The target is a ribosomal protein of the L7Ae/L30e/S12e/Gadd45 family from Negativibacillus, or possibly one domain of it.

Target sequence: MSSQQQISLLSLARRAGKLVLGFDRVAEALRDGKGKGVFCTADLSEKSRKELSFTAQKYGMQPVVLAVTMDQVQHACGKRSGVIALCDEGFSKKLSQLSQLPQDPVS

The site is mostly helical. One stretch of the target presents Gln5, Ser8, Leu9, Leu12, Arg15 and Ala16, and another presents Gly90, Phe91 and Lys94, with Asp88 in a neighbouring loop. The binder is a 77-residue minibinder that meets this surface with its second and third helices.

Starting binder sequence: SPLLREIERKIRYVRGVLAEVKKIPIKSKKLREAYQILVEEVDVAEELAKTDVGEPVIEAALENLDRYLKKLKKALQ

In silico complex, binder last:
Amino acid sequence: MSSQQQISLLSLARRAGKLVLGFDRVAEALRDGKGKGVFCTADLSEKSRKELSFTAQKYGMQPVVLAVTMDQVQHACGKRSGVIALCDEGFSKKLSQLSQLPQDPVS
Amino acid sequence: SPLLREIERKIRYVRGVLAEVKKIPIKSKKLREAYQILVEEVDVAEELAKTDVGEPVIEAALENLDRYLKKLKKALQ
């Protein structure tokens, strides 16, 4: 799936009321049980990725890295952020699958 | 579900329009860009229609298809 298609998915999630942007808001969504998937942009700093991973792990989650940048998120969703949560379970699973190469089904 | 049937019908309609536009041998830059964007947006809608997503997501996808279809139709004028 291209970065344009990932941006389209994020824009759709925002309009559906299922997108959360920003580290503090994402952490809140995870704490409240509303965040069903955690993602970050390709240009999120290594330090911020580690902080996000630590926070997400507290709720049994691992961030998925997207092929999009913070600027692309800003243009499509109206807010610049490298940290994202999706609040729809099916949508979250689909975006995660499309952002990763096929996984070994044996494991 | 009625909403799922609605988006599946919309996807078929949009793909039909795209097929007709593809037959145009010489396209303006505006038309080429609108065409390519709508191709990508209909692919996204189809993936969501195959996924167990909430109804607000399907409704947003329907509105998204209508928006980009309108942009393509304007580029044809």
């Amino acid at each position: 799936m291209s970065s344009q298609q990932q941006i389209s998915l994020l824009s759709l999630a925002r309009r559906a009321g299922k997108l959360v942007l920003g580290f503090d808001r994402v952490a809140e969504a995870l704490r409240d049980g509303k965040g069903k998937g955690v993602f970050c942009t390709a240009d999120l700093s290594e330090k911020s990725r580690k902080e996000l991973s630590f926070t997400a792990q507290k709720y049994g989650m691992q961030p998925v890295v997207l092929a999009v940048t913070m600027d692309q998120v800003q243009h499509a969703c109206g807010k610049r952020s490298g940290v994202i949560a999706l609040c729809d379970e099916g949508f979250s699973k689909k975006l995660s699958q499309l952002s990763q190469l096929p996984q070994d089904p044996v494991s | 579900s009625p909403l799922l049937r609605e988006i599946e019908r919309k996807i078929r309609y949009v793909r039909g329009v795209l097929a007709e536009v593809k037959k145009i041998p010489i396209k303006s830059k505006k038309l080429r860009e609108a065409y390519q964007i709508l191709v990508e947006e209909v692919d996204v809608a189809e993936e969501l229609a195959k996924t167990d997503v909430g109804e607000p997501v399907i409704e947003a996808a329907l509105e998204n298809l209508d928006r980009y279809l309108k942009k393509l139709k304007k580029a044809l004028q």

All structures and binding effects described here are computed, and none has been measured. Each mutant carries one or two replacements in the binder and is compared with the incumbent, the best design up to that point.

## E40K

E40K decreases predicted affinity. Binder Glu40, in helix 2, only grazes target Gln4 and Gln5, and the lysine mutant cannot be placed reliably on the target. So light a contact does not explain the cost of reversing the charge.

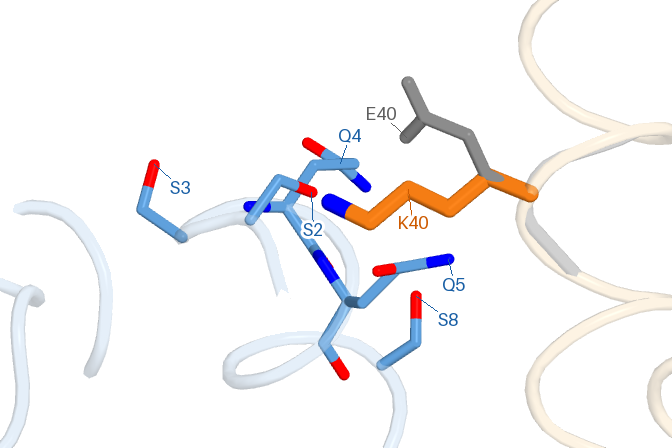
E40K on the incumbent's pose near target Gln4, Gln5 and Ser8, with the old side chain gray, the new one orange and target residues blue. Here and below, any dashes link polar atoms that lie close in one sampled model; some don't hold up in repeat predictions, and the text doesn't count them.

## N64Y

With N64Y, predicted affinity decreases. Binder Asn64, in helix 3, rests against target Leu12 and Arg15 and hydrogen-bonds to the arginine. The mutant's binding mode is uncertain, but a bulky ring may fit poorly where a compact polar group sits.

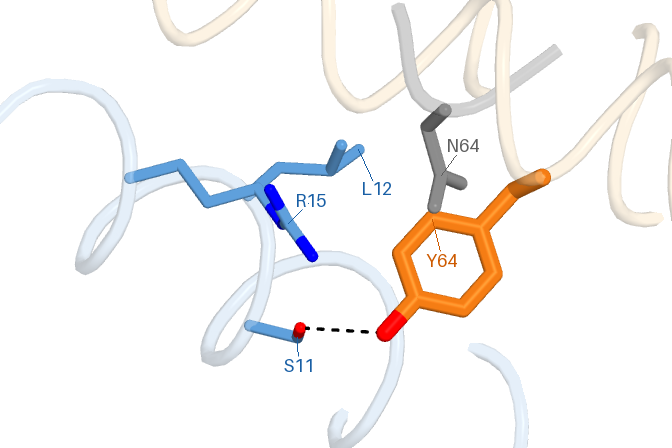
N64Y beside target Ser11, Leu12 and Arg15.

## E40A and A60G

Together, E40A and A60G decrease predicted affinity, and no dependable pose emerges. Glycine removes the methyl group that binder Ala60 lays against target Ala16 and tends to loosen a helix. That is a plausible cost, though it cannot be separated from the trimming of binder Glu40.

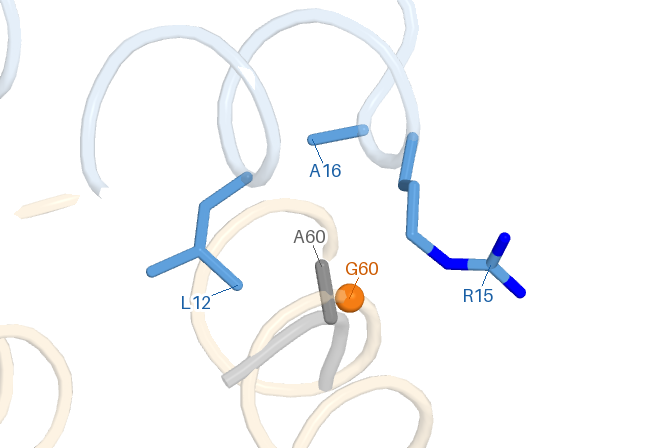
A60G near target Leu12, Arg15 and Ala16.

## E41Y and V44E

Predicted affinity decreases for E41Y with V44E. In helix 2, binder Glu41 hydrogen-bonds to target Ser8, while binder Val44 lies against target Gln5 and Leu9. The mutant's placement is unresolved, so either losing that bond or bringing a charge up to the leucine could be responsible.

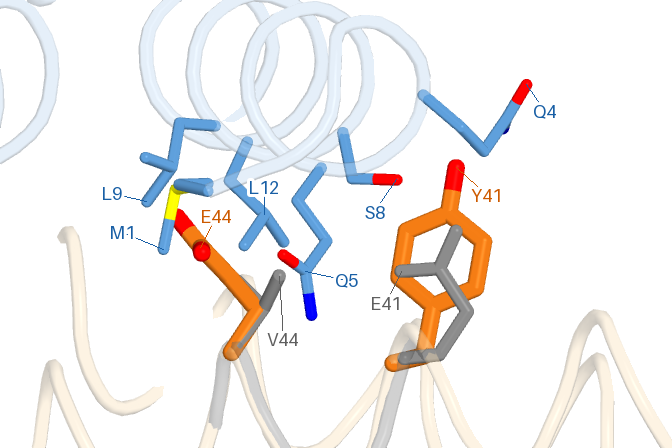
E41Y and V44E on the incumbent's pose, near target Gln5, Ser8, Leu9 and Leu12.

## L48F and L62V

The pair L48F and L62V decreases predicted affinity and leaves the pose in doubt. Binder Leu48, in helix 2, makes hydrophobic contact with target Leu9 and Phe91, whereas binder Leu62, in helix 3, has no lasting contact. The ring may crowd the interface, or the valine may weaken the binder's own helix.

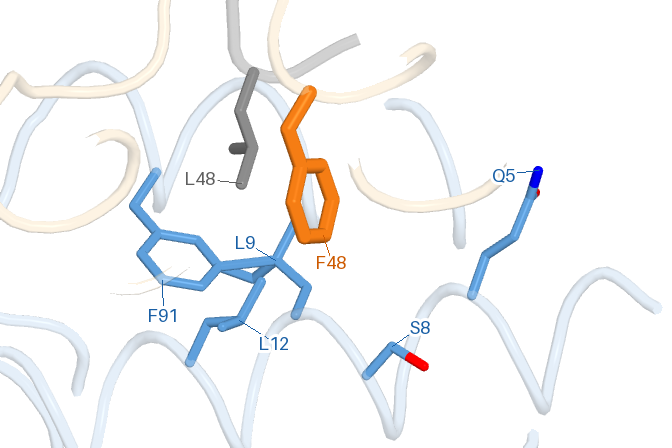
L48F near target Leu9, Leu12 and Phe91.

## V44L and E47D

V44L with E47D leaves predicted affinity about the same. Binder Leu44 brushes target Gln5, Ser8, Leu9 and Leu12 without the valine's firmer contact. The shorter acid at binder position 47 keeps the salt bridge to target Lys94 and also rests against it. In helix 3, Ala60 and Asn64 lose their packing against target Ala16 and Arg15, respectively. The incumbent stays.

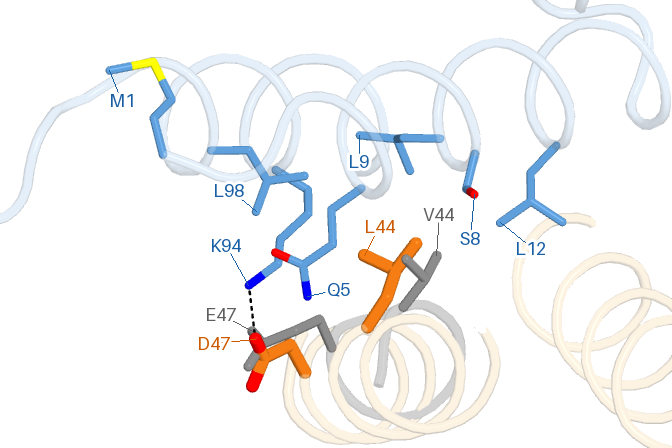
V44L and E47D with target Gln5, Ser8, Leu9, Leu12 and Lys94.

## N64D and R67I

Predicted affinity is essentially unchanged by N64D and R67I. The replacements swap binder Asn64, a hydrogen-bond partner of target Arg15, for an acid and remove the nearby positive charge of binder Arg67. Both look electrostatically reasonable, but the pose is too uncertain to show any new interaction, and neither is kept.

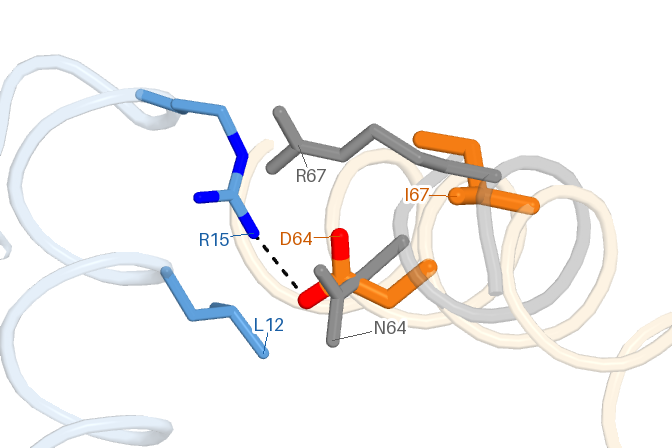
N64D and R67I beside target Leu12 and Arg15.

## E40W and Y68F

E40W and Y68F increase predicted affinity. Where binder Glu40 only skims the target, the broad tryptophan ring settles against target Gln4. Binder position 68, in helix 3, makes no persistent contact as either residue. The ring offers the more visible explanation, although neither replacement is tested alone. Both pass into the new incumbent.

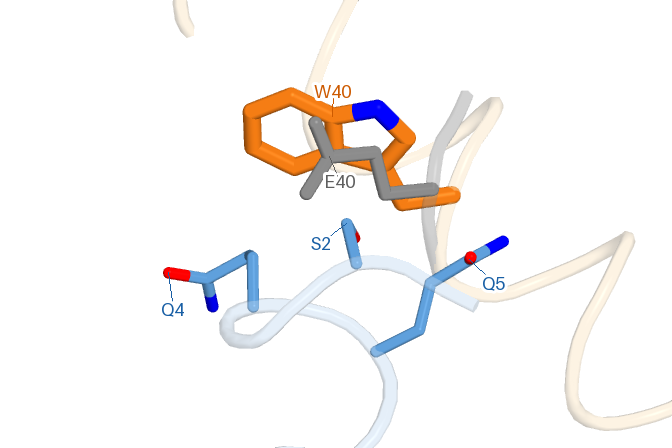
E40W near target Ser2, Gln4 and Gln5.

## L48F and A49K

Combining L48F with A49K decreases predicted affinity sharply, with no trustworthy pose. Binder Leu48 again gives up its fit against the target, while its neighbour Ala49 has no regular contact to lose. A long, charged lysine could disturb the binder's own packing, but the two effects cannot be separated.

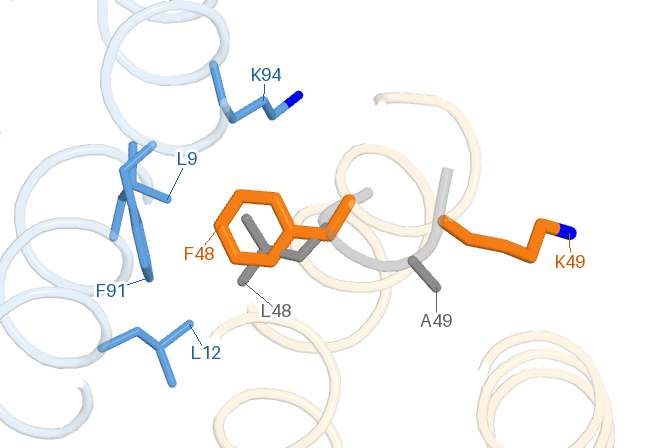
L48F and A49K with target Leu9, Leu12, Phe91 and Lys94.

## D52N and A60K

A large decrease in predicted affinity follows D52N and A60K. Binder Asp52, in the loop between helices 2 and 3, is only marginally in touch with target Asp88 and Gly90. Lysine at binder position 60 would put bulk against target Ala16 and positive charge near target Arg15. This is a possible cause, though the mutant has no well-defined placement.

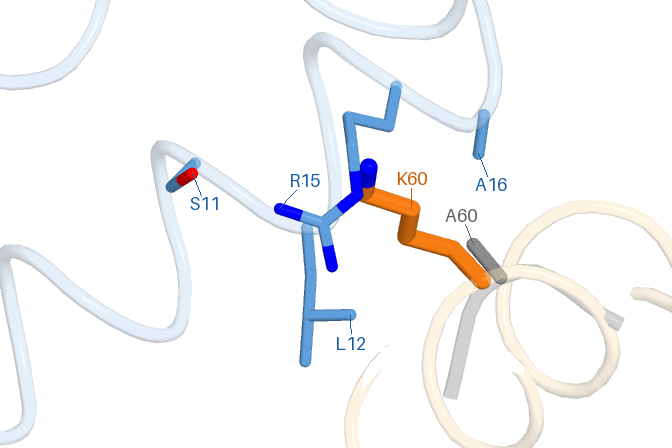
A60K on the incumbent's pose, near target Leu12, Arg15 and Ala16.

## A34E

A34E alone increases predicted affinity by a large margin. Binder position 34, in helix 2, has no sustained target contact before or after, but the pose shifts. Binder Ile37 now meets target Gln4 and Gln5, binder Trp40 moves from target Gln4 to Ser8, and binder Val44 and Leu48 come away from target Leu9.

The benefit therefore appears indirect, and the contacts do not reveal why glutamate favors this arrangement. The mutant becomes the incumbent.

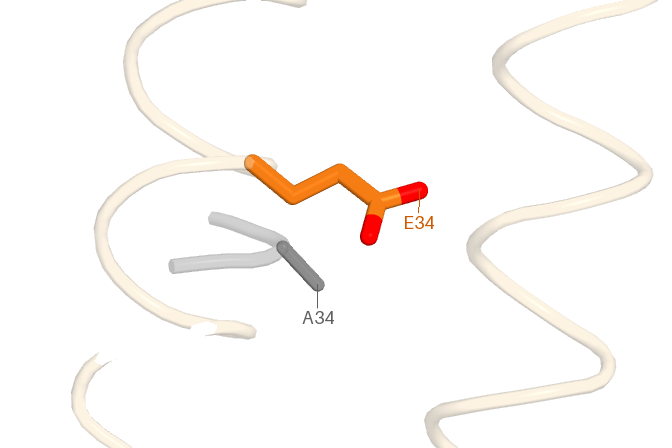
A34E with the preceding binder laid onto the mutant's pose, and no target residue close enough to draw.

## P56D and A60E

With P56D and A60E, predicted affinity decreases steeply and the binding mode becomes unclear. In helix 3, binder Pro56 rests on target Ala16, and binder Ala60 lies against target Arg15, hydrogen-bonding to it through the backbone. Acids might seem suited to an arginine's surroundings, but this close approach probably leaves little room for charged groups.

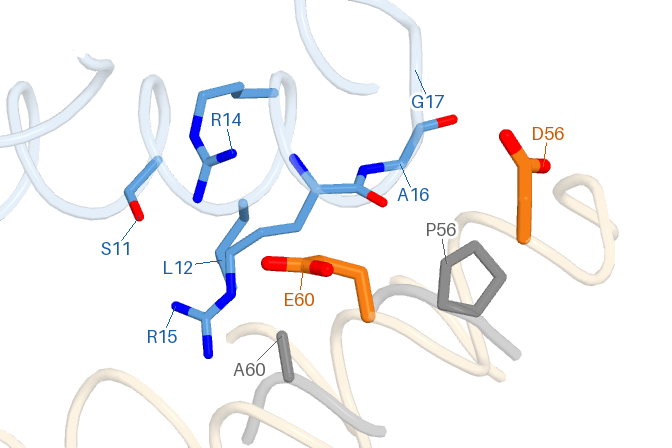
P56D and A60E on the incumbent's pose, near target Arg14, Arg15 and Ala16.

## Q36V

Q36V makes no appreciable difference to predicted affinity and is not kept. Glutamine and valine at this helix 2 position both lie against target Met1, suggesting that the target's terminus accepts either a polar or a nonpolar neighbour.

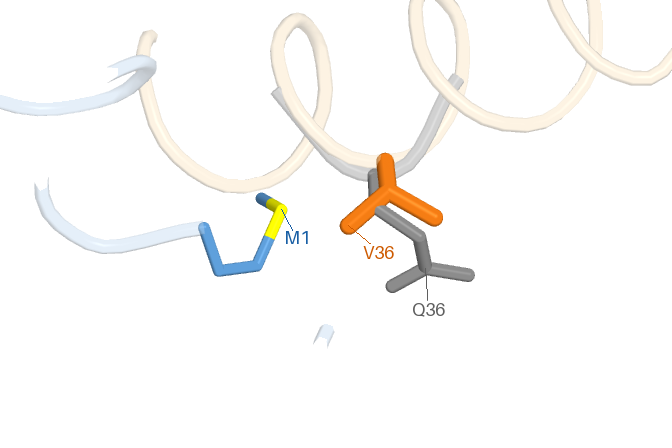
Q36V beside target Met1.

## E47K

On its own, E47K decreases predicted affinity. Binder Glu47 forms a salt bridge with target Lys94, while lysine in its place hardly reaches that residue. Since the earlier aspartate retains the bridge, negative charge seems to matter more here than side-chain length.

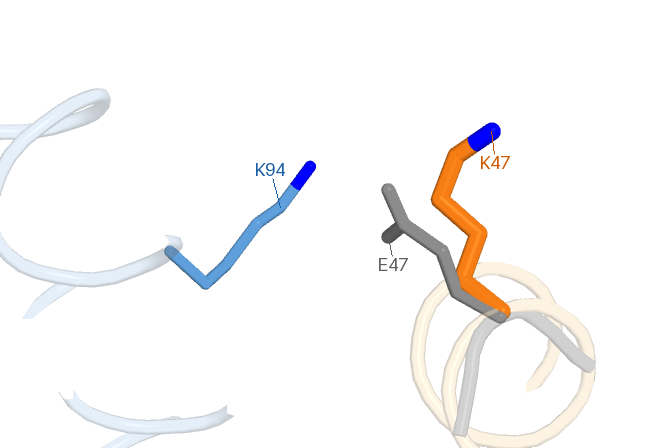
E47K beside target Lys94.

## L48F and A61V

Predicted affinity increases with L48F and A61V. Binder Leu48 lies against target Gly90 and Phe91, and the larger phenylalanine keeps both contacts while reaching target Lys94. In helix 3, Val61 lightly touches target Leu12, with which the alanine has no steady contact. Binder Glu47 also packs against target Lys94, while binder Val53 leaves target Asp88.

The two earlier L48F mutants have different partner replacements and precede the pose shift, and either difference could explain the contrast. Both replacements join the incumbent.

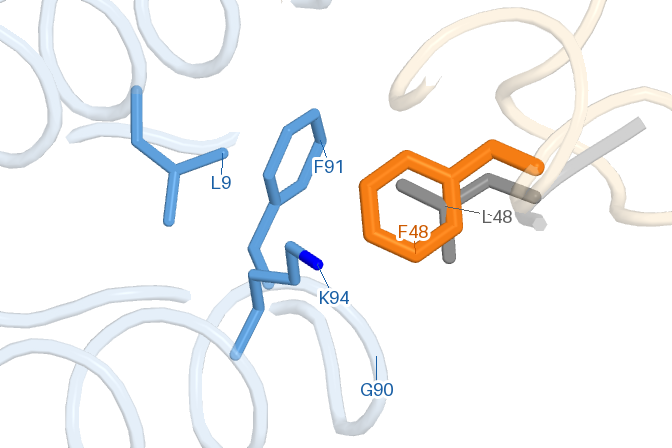
L48F with target Leu9, Gly90, Phe91 and Lys94.

## Q36D and E63H

Q36D with E63H holds predicted affinity roughly level. Binder Asp36 has a weaker contact with target Met1 than the glutamine does. In helix 3, His63 packs against target Arg15 in place of the glutamate's salt bridge. The arginine also loses its hydrogen bonds to binder Ala60 and Asn64, along with its unfavorable proximity to binder Arg67. These changes may offset one another, and the incumbent stands.

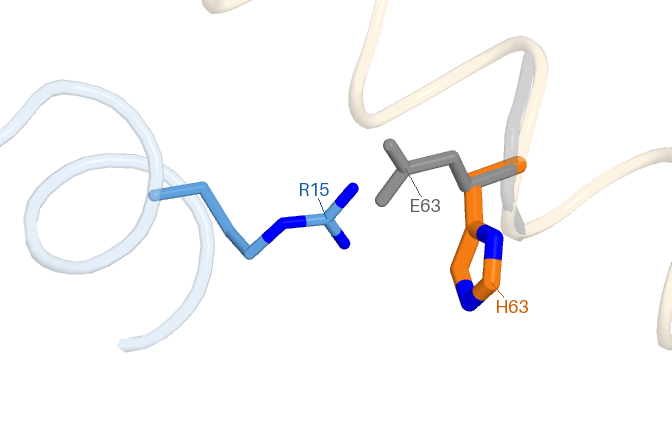
E63H beside target Arg15.

## W40Y and V57D

For W40Y with V57D, predicted affinity decreases greatly and no reliable pose is found. In the incumbent, binder Trp40 spans target Gln5, Ser8, Leu9 and Leu98, and binder Val57, in helix 3, sits against target Phe91. Tyrosine offers less surface, and aspartate would put a charge against an aromatic ring, so both may contribute.

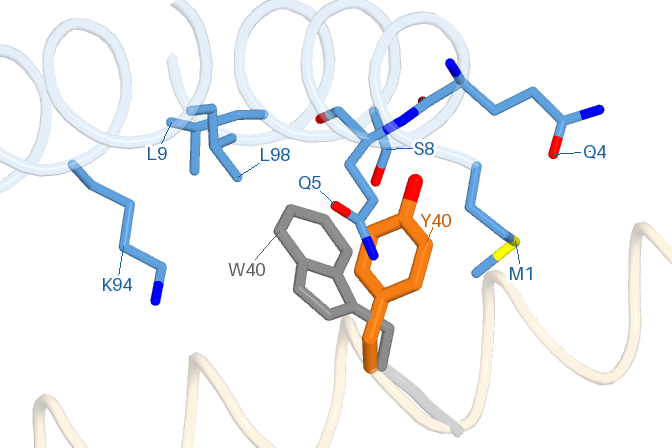
W40Y on the incumbent's pose, near target Gln5, Ser8, Leu9 and Leu98.

## E33L

Predicted affinity stays about level with E33L. In helix 2, leucine rests against target Gln4, which the glutamate only brushes. Extra contact at this polar edge apparently adds little, and the replacement is not carried forward.

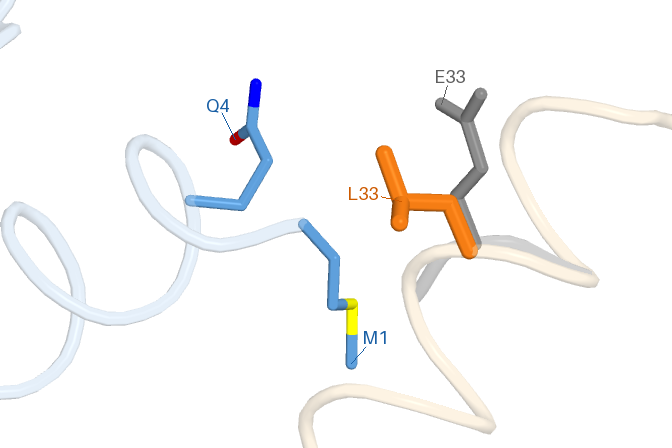
E33L near target Met1 and Gln4.

## E41V and E47K

E41V and E47K together bring a large decrease in predicted affinity, with an unresolved pose. Valine cannot supply the side-chain hydrogen bond from binder Glu41 to target Ser8, and lysine cannot reproduce the salt bridge from binder Glu47 to target Lys94. E47K alone is already unfavorable in an earlier incumbent, so the valine's share is uncertain.

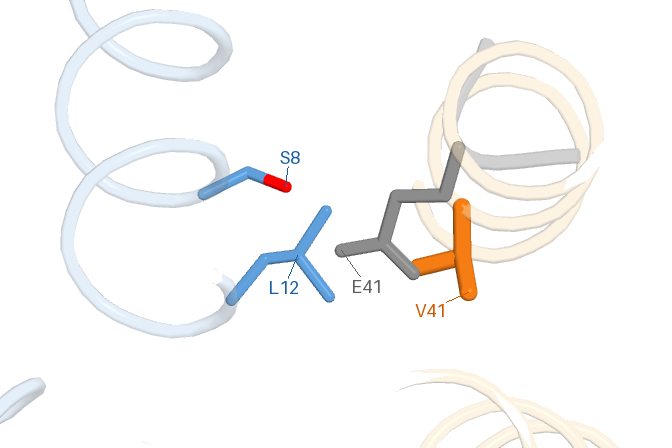
E41V on the incumbent's pose, near target Ser8 and Leu12.

## The resulting design

The best design carries A34E, E40W, L48F, A61V and Y68F. Its predicted affinity is far above that of the starting binder, and its interface is modelled with confidence.

Final binder sequence: SPLLREIERKIRYVRGVLAEVKKIPIKSKKLREEYQILVWEVDVAEEFAKTDVGEPVIEAVLENLDRFLKKLKKALQ

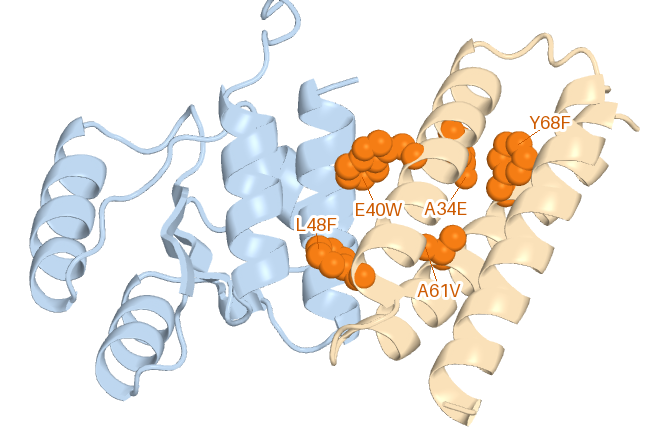
The final complex, with the target pale blue, the binder pale orange and side chains that differ from the start as orange spheres.

## What the target wants

The predictions favor large aromatic side chains at two points on binder helix 2: Trp40 across target Gln5, Ser8, Leu9 and Leu98, and Phe48 against target Gly90, Phe91 and Lys94. Both enter with partner replacements, and Phe48 is favored only alongside Val61 in the shifted pose. Between them, the models favor an acid at position 47 for target Lys94 and retain Glu41 as the hydrogen-bond partner of target Ser8. Binder Glu34 gives the largest single predicted gain without any steady target contact.

On helix 3, the favored design has compact nonpolar residues, with Val53 and Val57 against target Phe91, Pro56 against target Ala16 and Ala60 against target Arg15. Binder Glu63 and Asn64 give that arginine polar partners, although some rearrangement there is tolerated. Binder positions 33 and 36 appear permissive.

The predictions argue against lysine at binder position 40 or 47 and against tyrosine at 64. They also disfavor charged residues at 44, 56, 57 and 60, though that evidence comes entirely from paired replacements with uncertain poses.